Designing a minibinder for a DUF5655 domain-containing protein

A tryptophan on a loop is the landmark of this site, which also offers phenylalanines, leucines and several acidic side chains. The target is a DUF5655 domain-containing protein from Bacteroidota, possibly just one domain of it, and the binder has 67 residues. All structures here are modeled, so every effect on binding is a prediction, not a measurement.

Target sequence: MEFFRIIDKQVSQKIIQDKVNPQTLDKFTESMFFLENKNSNFSGATLWGEFLISYNKINGGVRFTLLDCPNALSWTITTGFPPERSKIILHCTINRTQKPQEFIDEIVAFLDEWETGLNSQF

Starting binder: MDIEEIIEELKGEDPRDAIKEFFQYLKEYIRENPGSPFFSLPFIRDLLYEAYKKFGVYKEDSSFFRV

The two are predicted to dock like this:
């Protein structure tokens, strides 16, 4: 399953990479709490419990992935890509094709927070 | 004030809202008490576990992100 938001803000990939990182999560979402660095990853508390989370700078921006999540929840904040190359794209994926509506509603609410945070910070 | 009092106060709310408010409380308390030995990582994890348990996140139904 895929979910995405288009944020009507023009910023460089460098600015996204500088401002969006594990230590600044609380500026973008109320649903996460940074705990500690774990080698190249980090531990974070979420509404769904504690996870080992990867953070990667990628072409266009950044990617987060819940590494010990069986649904492989991952989201990216990028710019320079279609359909709106000048805007920020928030893209979220899970490795499932079917989930209960309650599960989908939780992802949608999580992305609503990130969208609000991205609009507020940029 | 007392972290146990905050957890009891939040217990009656929707579990998702209670967790968010608890995260905000922890962030503010840590910021106001830098260097406190009570905010070591093991202590914070114990508090989070108690909060998750009291708010119902660790009930079988509330852990569906892990199934």
């Amino acid at each position: 399953m895929e979910f995405f938001r288009i944020i009507d803000k023009q910023v460089s990939q460098k600015i996204i990479q500088d401002k969006v990182n594990p230590q600044t999560l609380d500026k973008f979402t109320e649903s996460m709490f940074f705990l500690e660095n774990k080698n190249s990853n980090f531990s974070g508390a979420t509404l769904w419990g504690e996870f080992l989370i990867s953070y990667n700078k990628i072409n266009g921006g950044v990617r987060f992935t819940l590494l010990d999540c069986p649904n492989a929840l991952s989201w990216t904040i990028t710019t320079g890509f279609p359909p709106e190359r000048s805007k920020i794209i928030l893209h979220c994926t899970i490795n499932r094709t079917q989930k209960p509506q309650e599960f989908i509603d939780e992802i949608v609410a999580f992305l609503d927070e990130w969208e609000t945070g991205l609009n507020s910070q940029f | 004030m007392d972290i146990e009092e905050i957890i009891e106060e939040l217990k009656g709310e929707d579990p998702r809202d209670a967790i968010k408010e608890f995260f905000q409380y922890l962030k503010e308390y840590i910021r106001e008490n830098p260097g406190s030995p009570f905010f070591s990582l093991p202590f914070i994890r114990d508090l989070l576990y108690e909060a998750y348990k009291k708010f119902g996140v660790y009930k079988e139904d509330s852990s569906f992100f892990r199934v």

Each variant is made from the working design, the best so far, and compared with it. Edited residues always belong to the binder.

1. What follows from Ile19 to Val in helix 2, with Arg45 to Met in helix 3? Result: The variant is less likely to bind, by the model. Valine still rests on target Leu47, but methionine trades salt bridges with target Glu36 and Glu50 for packing on Leu35. Lost charge pairing is the likelier cause, though neither edit is isolated.

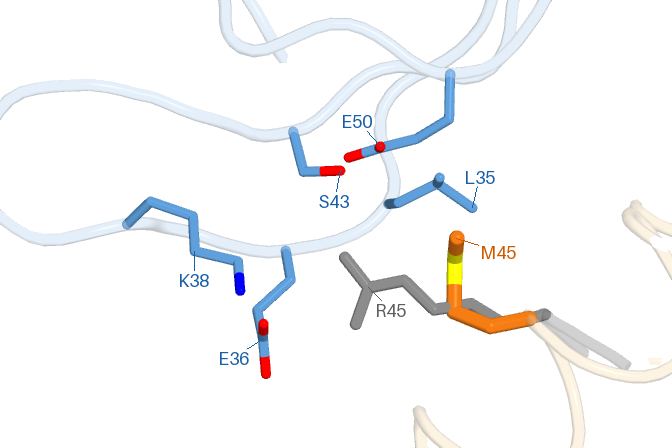
Arg45 to Met near target Leu35, Glu36 and Glu50, with the old side chain gray, the new one orange and target residues blue. Throughout, dashed lines are the polar contacts of just the one model drawn; the text follows the consensus of the predictions, so the two can differ.

2. How do Phe23 to Arg in helix 2 and Val67 to Gln at the tail's tip fare? Result: They are computed to be strongly unfavorable, and no reliable complex emerges. Phe23 lay against target Ser31, Met32, Phe33, Ala45 and Thr46, a largely nonpolar bed that probably suits a charge poorly. Val67 only grazed the target.

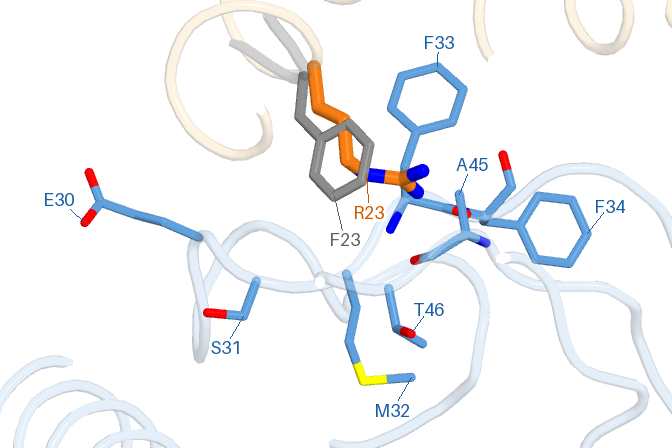
Phe23 to Arg, overlaid on the earlier pose, by target Met32, Phe33 and Ala45.

3. What about Leu26 to Asp in helix 2? Result: Binding is much less likely, by the model. Leucine packed against target Phe33, and with aspartate no pose is dependable. Burying a carboxylate against that ring would presumably be costly.

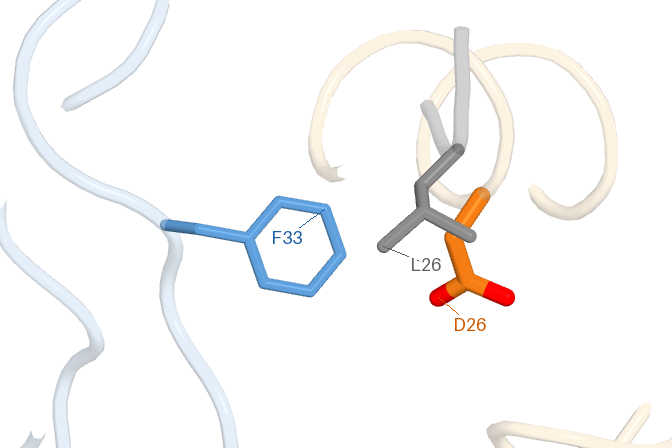
Leu26 to Asp, overlaid on the earlier pose, beside target Phe33.

4. What does Val67 to Gln do alone? Result: It is computed to be neutral. Valine brushed target Pro70, Asn71 and Lys99, and glutamine sits just as lightly on Asn71, Arg96 and Lys99. This points to Phe23 to Arg as the damaging edit in variant 2.

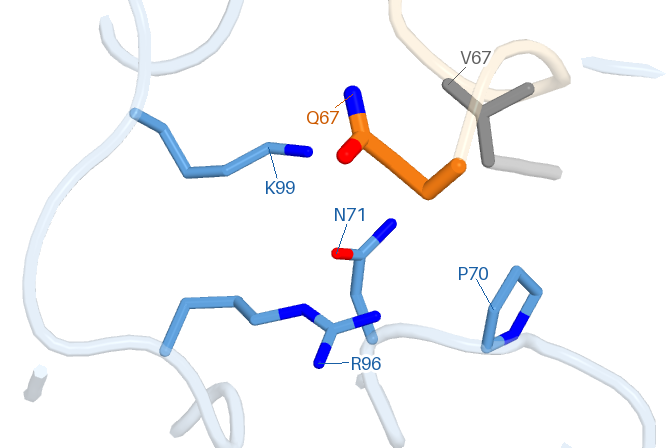
Val67 to Gln near target Pro70, Asn71, Arg96 and Lys99.

5. And Arg66 to Leu, next door in the tail? Result: The model finds binding about as likely as before. Arginine had no stable partner and leucine merely skims target Pro70, so little is lost or gained.

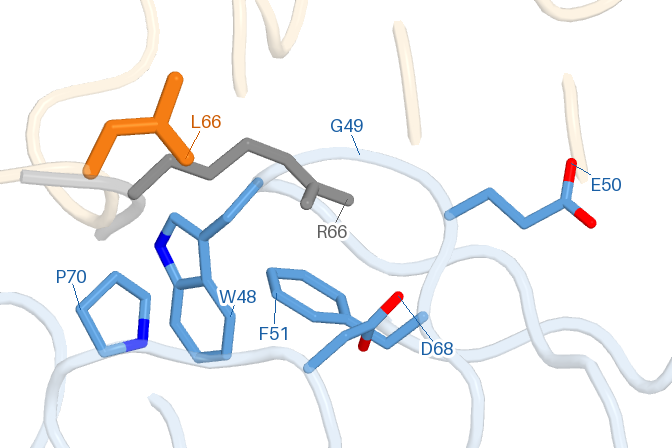
Arg66 to Leu near target Phe51, Asp68 and Pro70.

6. What comes of Phe65 to Tyr, also in the tail? Result: The computed effect is negligible. The ring moves from target Phe103 to Trp48, apparently exchanging one aromatic partner for a comparable one.

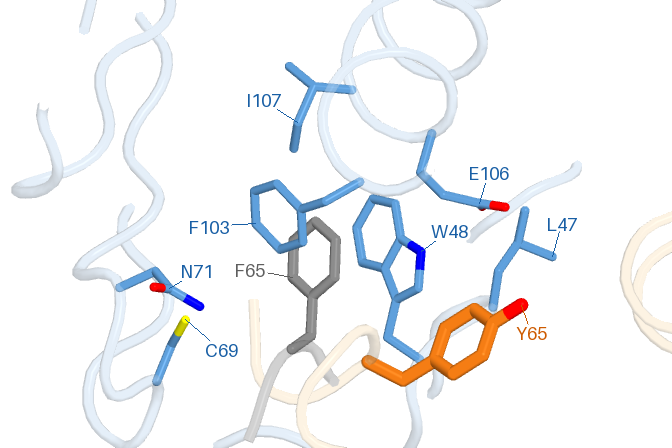
Phe65 to Tyr with target Trp48 and Phe103.

7. How does Arg16 to Gln in helix 2 combine with Leu48 to His in helix 3? Result: The variant is far less likely to bind, by the model, which cannot place it reliably. Arg16 packed on target Leu47 and formed a salt bridge with Glu106, while binder Leu48 covered target Leu35 and Ala45. Losing either the charge or the nonpolar cover could be responsible.

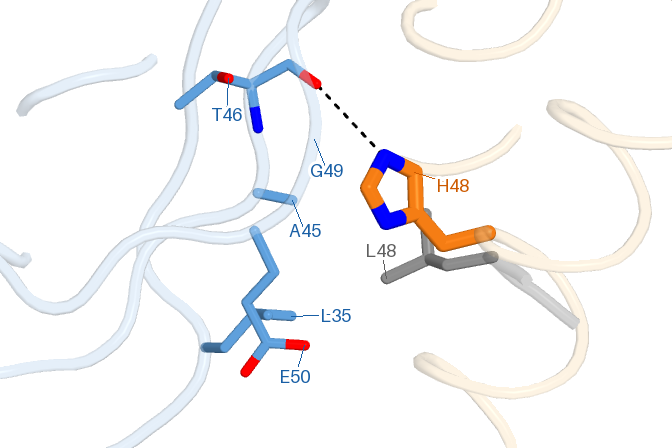
Leu48 to His near target Leu35 and Ala45.

8. What if Arg16 to Tyr accompanies Phe65 to Tyr? Result: The pair is computed to be neutral. Tyr16 replaces the salt bridge to target Glu106 with a hydrogen bond and packs on Leu47 and Trp48. Binder Tyr65 leaves target Phe103 and grazes Trp48 and Pro70. Position 16 evidently can do without a charge.

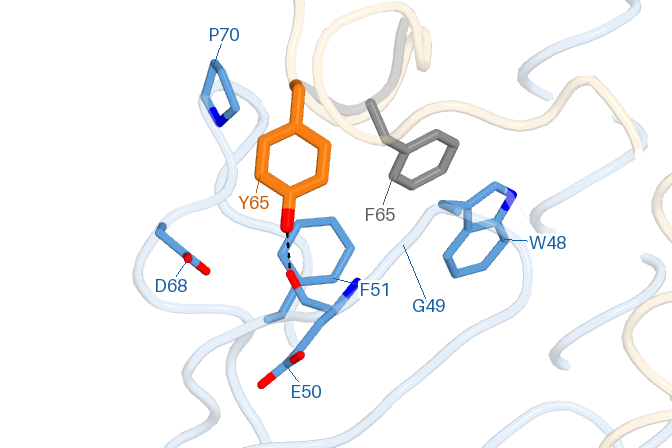
Phe65 to Tyr near target Trp48 and Pro70, with the old binder overlaid on the new pose.

9. What happens with Lys54 to Ala in helix 3 plus Phe65 to Tyr? Result: The combination is computed to be favorable and becomes the working design. Tyr65 now lies on target Phe51 and Pro70, and binder Lys59 gains a salt bridge to target Asp68 and a hydrogen bond to the Glu50 backbone. Position 54 has no lasting contact either way. Since Tyr65 alone was neutral, alanine may help indirectly, perhaps by letting the tail settle differently.

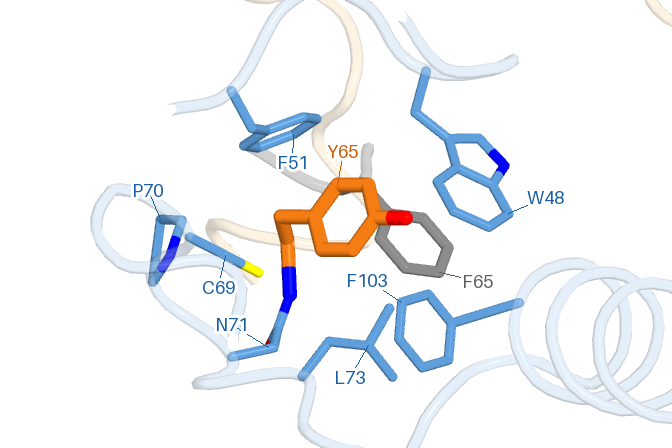
Phe65 to Tyr with target Phe51, Pro70 and Phe103.

10. Where do Leu48 to Asn and Tyr65 to Phe lead? Result: By the model, binding becomes less likely. Polar asparagine only skims target Leu35 and Ala45, and Phe65 leaves target Phe51 and Pro70. Binder Phe23 also loses target Met32, and binder Lys59 its backbone hydrogen bond. Both edits loosen packing, so both may contribute.

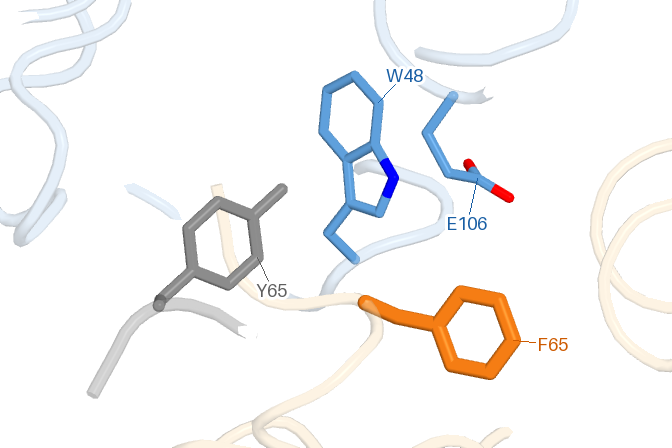
Tyr65 to Phe near target Trp48 and Glu106, with the old binder overlaid on the new pose.

11. How do Lys27 to Glu in helix 2 and Leu41 to Ala in helix 3 fare? Result: The computed outlook hardly changes. Glu27 still packs on target Asp26 and Phe33, despite bringing like charges together. Ala41 gives up target Leu35, but binder Ile44 moves onto target Leu35 and Phe33, possibly compensating.

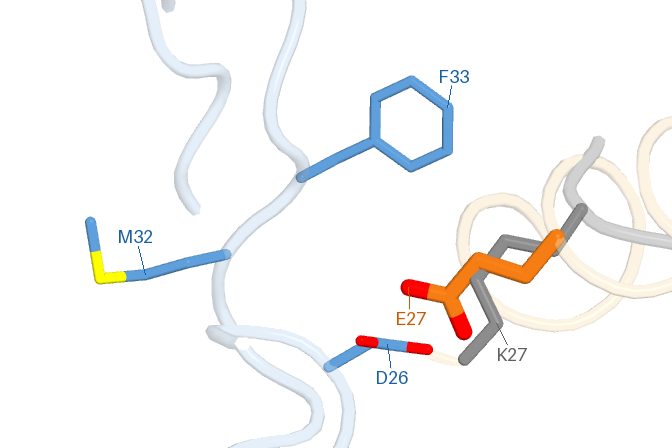
Lys27 to Glu beside target Asp26 and Phe33.

12. What about Lys27 to Gln with Tyr65 to Ile? Result: The variant is about equally likely to bind, by the model. Gln27 keeps lysine's partners, while Ile65 shifts from target Phe51 and Pro70 to Trp48, Phe103 and Glu106. That packing may offset binder Lys59 losing its salt bridge and hydrogen bond.

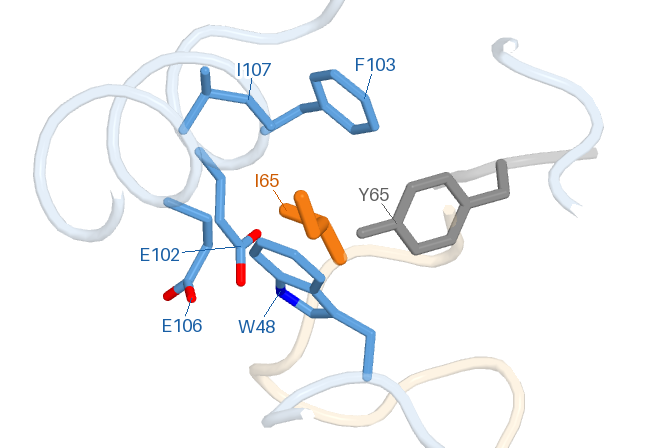
Tyr65 to Ile by target Trp48, Phe103 and Glu106, with the old binder overlaid on the new pose.

13. What does Leu48 to Ala do? Result: It is computed to be highly unfavorable. Alanine no longer reaches target Leu35 and Ala45, and binder Phe23 slips off target Met32, although binder Ser62 gains target Trp48. Together with the histidine and asparagine variants, this suggests that the position needs nonpolar bulk.

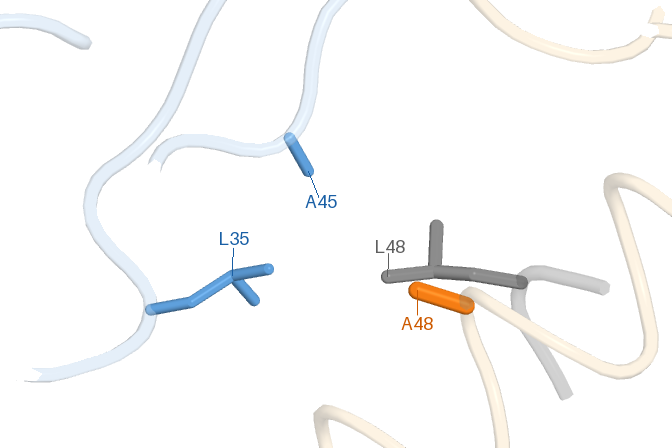
Leu48 to Ala opposite target Leu35 and Ala45.

14. What follows from Ile19 to Trp with Leu41 to Tyr? Result: The model makes binding far less likely and finds no trustworthy pose. Ile19 sat on target Leu47, and binder Leu41 on target Leu35 and Glu36. Either larger ring might crowd the helices off the target.

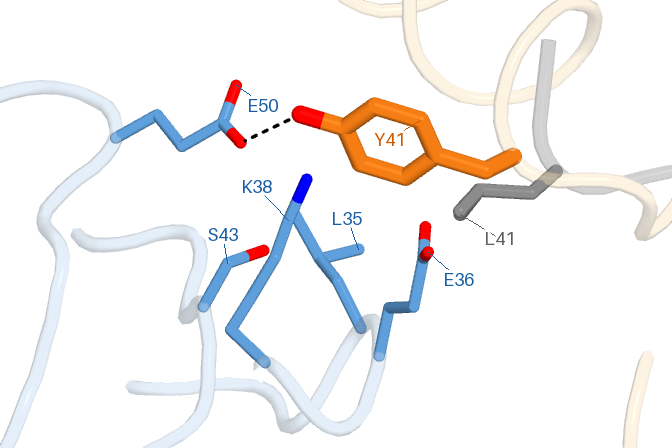
Leu41 to Tyr near target Leu35 and Glu36.

15. And Leu26 to Tyr with Ser63 to Ala in the tail? Result: These are computed to be very unfavorable. Tyr26 still meets target Phe33, and Ala63, like serine, makes only glancing contact. Binder Phe23 loses target Met32, so the ring may displace helix 2, but the contacts scarcely explain so large a drop.

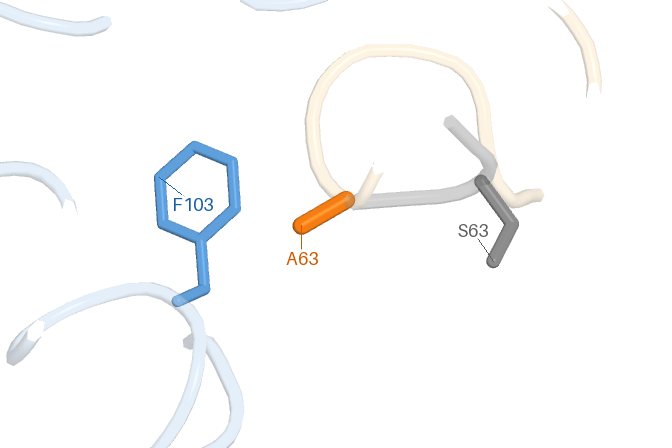
Ser63 to Ala near target Phe103, with the old binder overlaid on the new pose.

16. What comes of Phe23 to Asp with Phe64 to Arg in the tail? Result: Binding is much less likely, by the model, and no credible complex forms. Phe23 covered the patch around target Met32 and Phe33. Binder Phe64 packed on target Phe103, with a backbone hydrogen bond to Asn71. Each edit puts a charge against a nonpolar surface, and either could be enough.

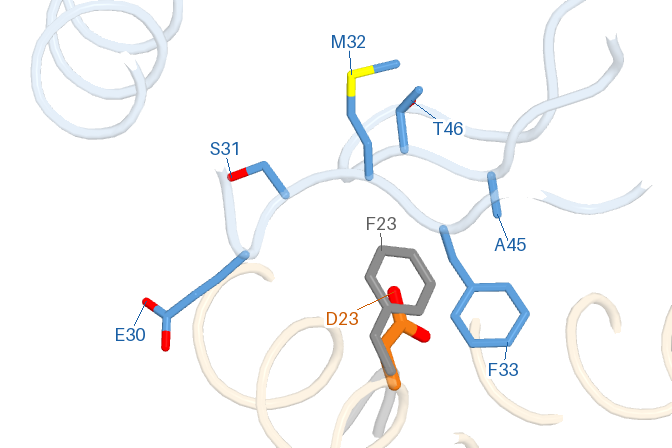
Phe23 to Asp, overlaid on the earlier pose, by target Met32, Phe33 and Ala45.

17. How do the tail edits Val57 to Ile and Ser63 to Val fare? Result: The variant is more likely to bind, by the model, and becomes the working design. Serine only brushed target Lys99, whereas Val63 packs on Glu102, Phe103 and Glu106 of the target's helix. Ile57 loses target Trp48, which binder Ser62 picks up. Valine's added packing is the plausible gain, though it is not tested alone.

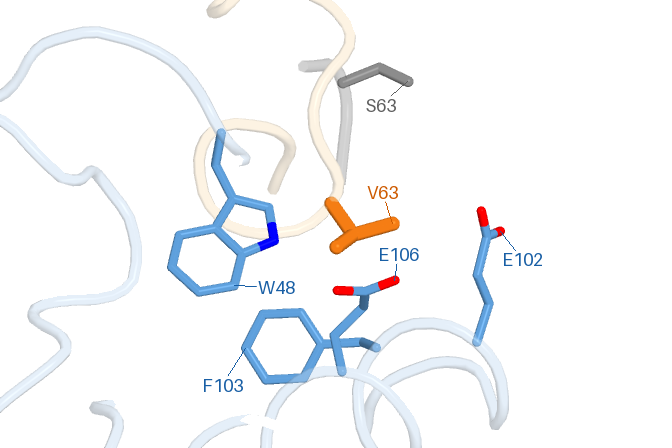
Ser63 to Val by target Glu102, Phe103 and Glu106, with the old binder overlaid on the new pose.

18. What happens with Leu26 to Trp and the tail edit Lys59 to Tyr? Result: The pair is computed to be strongly unfavorable. Trp26 stays on target Phe33, but Tyr59 abandons lysine's packing on target Gly49, Glu50 and Phe51, its hydrogen bond and its salt bridge to Asp68. Binder Arg66 also loses a backbone bond to target Asn71. Variant 12 tolerated losing lysine's polar bonds, so bulk at position 26 may matter too.

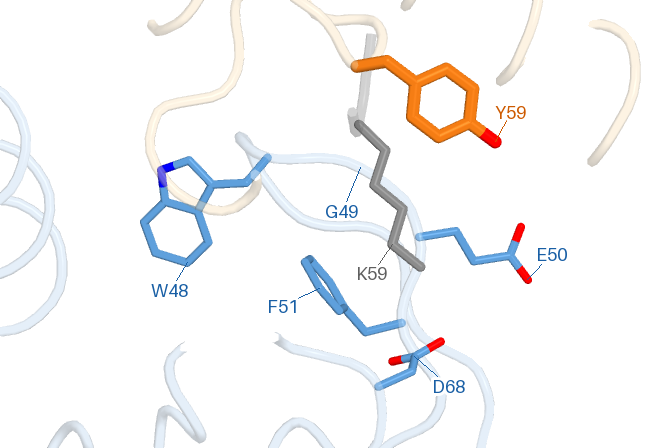
Lys59 to Tyr near target Glu50, Phe51 and Asp68.

19. What does Phe64 to Ile do? Result: It is computed to be favorable and is carried forward. Isoleucine keeps the packing on target Trp48, Leu73, Phe103 and Ile107 and the backbone bond to Asn71, while exchanging Glu106 for Phe51. Binder Ile57 also settles onto target Trp48. The smaller, branched side chain seems to fit this hydrophobic pocket better.

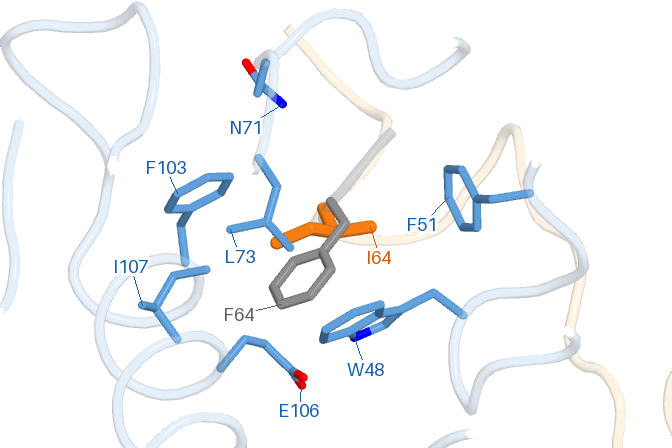
Phe64 to Ile among target Trp48, Phe51, Leu73, Phe103 and Ile107.

Variant 19 is the best overall, carrying Lys54 to Ala, Val57 to Ile, Ser63 to Val, Phe64 to Ile and Phe65 to Tyr. By the model, it is far more likely to bind than the starting design, and its interface is predicted with confidence.

Final binder: MDIEEIIEELKGEDPRDAIKEFFQYLKEYIRENPGSPFFSLPFIRDLLYEAYKAFGIYKEDSVIYRV

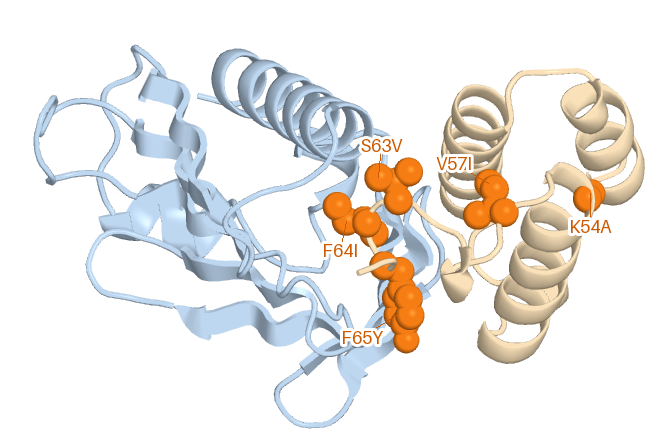
The final complex, with the target pale blue, the binder pale orange and side chains that differ from the start as orange spheres.

The predictions favor a binder that covers two hydrophobic areas. On the target's strands around Phe33, Leu35 and Ala45, they favor phenylalanine at binder position 23 and leucines at 26 and 48. In the pocket around target Trp48 and Phe103, they favor isoleucine at binder position 64, with valine beside it at 63. Binder Arg45, facing target Glu36 and Glu50, and binder Lys59, facing target Asp68, appear worth keeping. Binder positions 16, 27, 65, 66 and 67 allow some variety.

The predictions argue against charges at binder positions 23 and 26, and against small or polar side chains at 48. Large rings at 19, 26, 41 or 59 and a charge at 64 are also suspect, though these appear only in paired edits.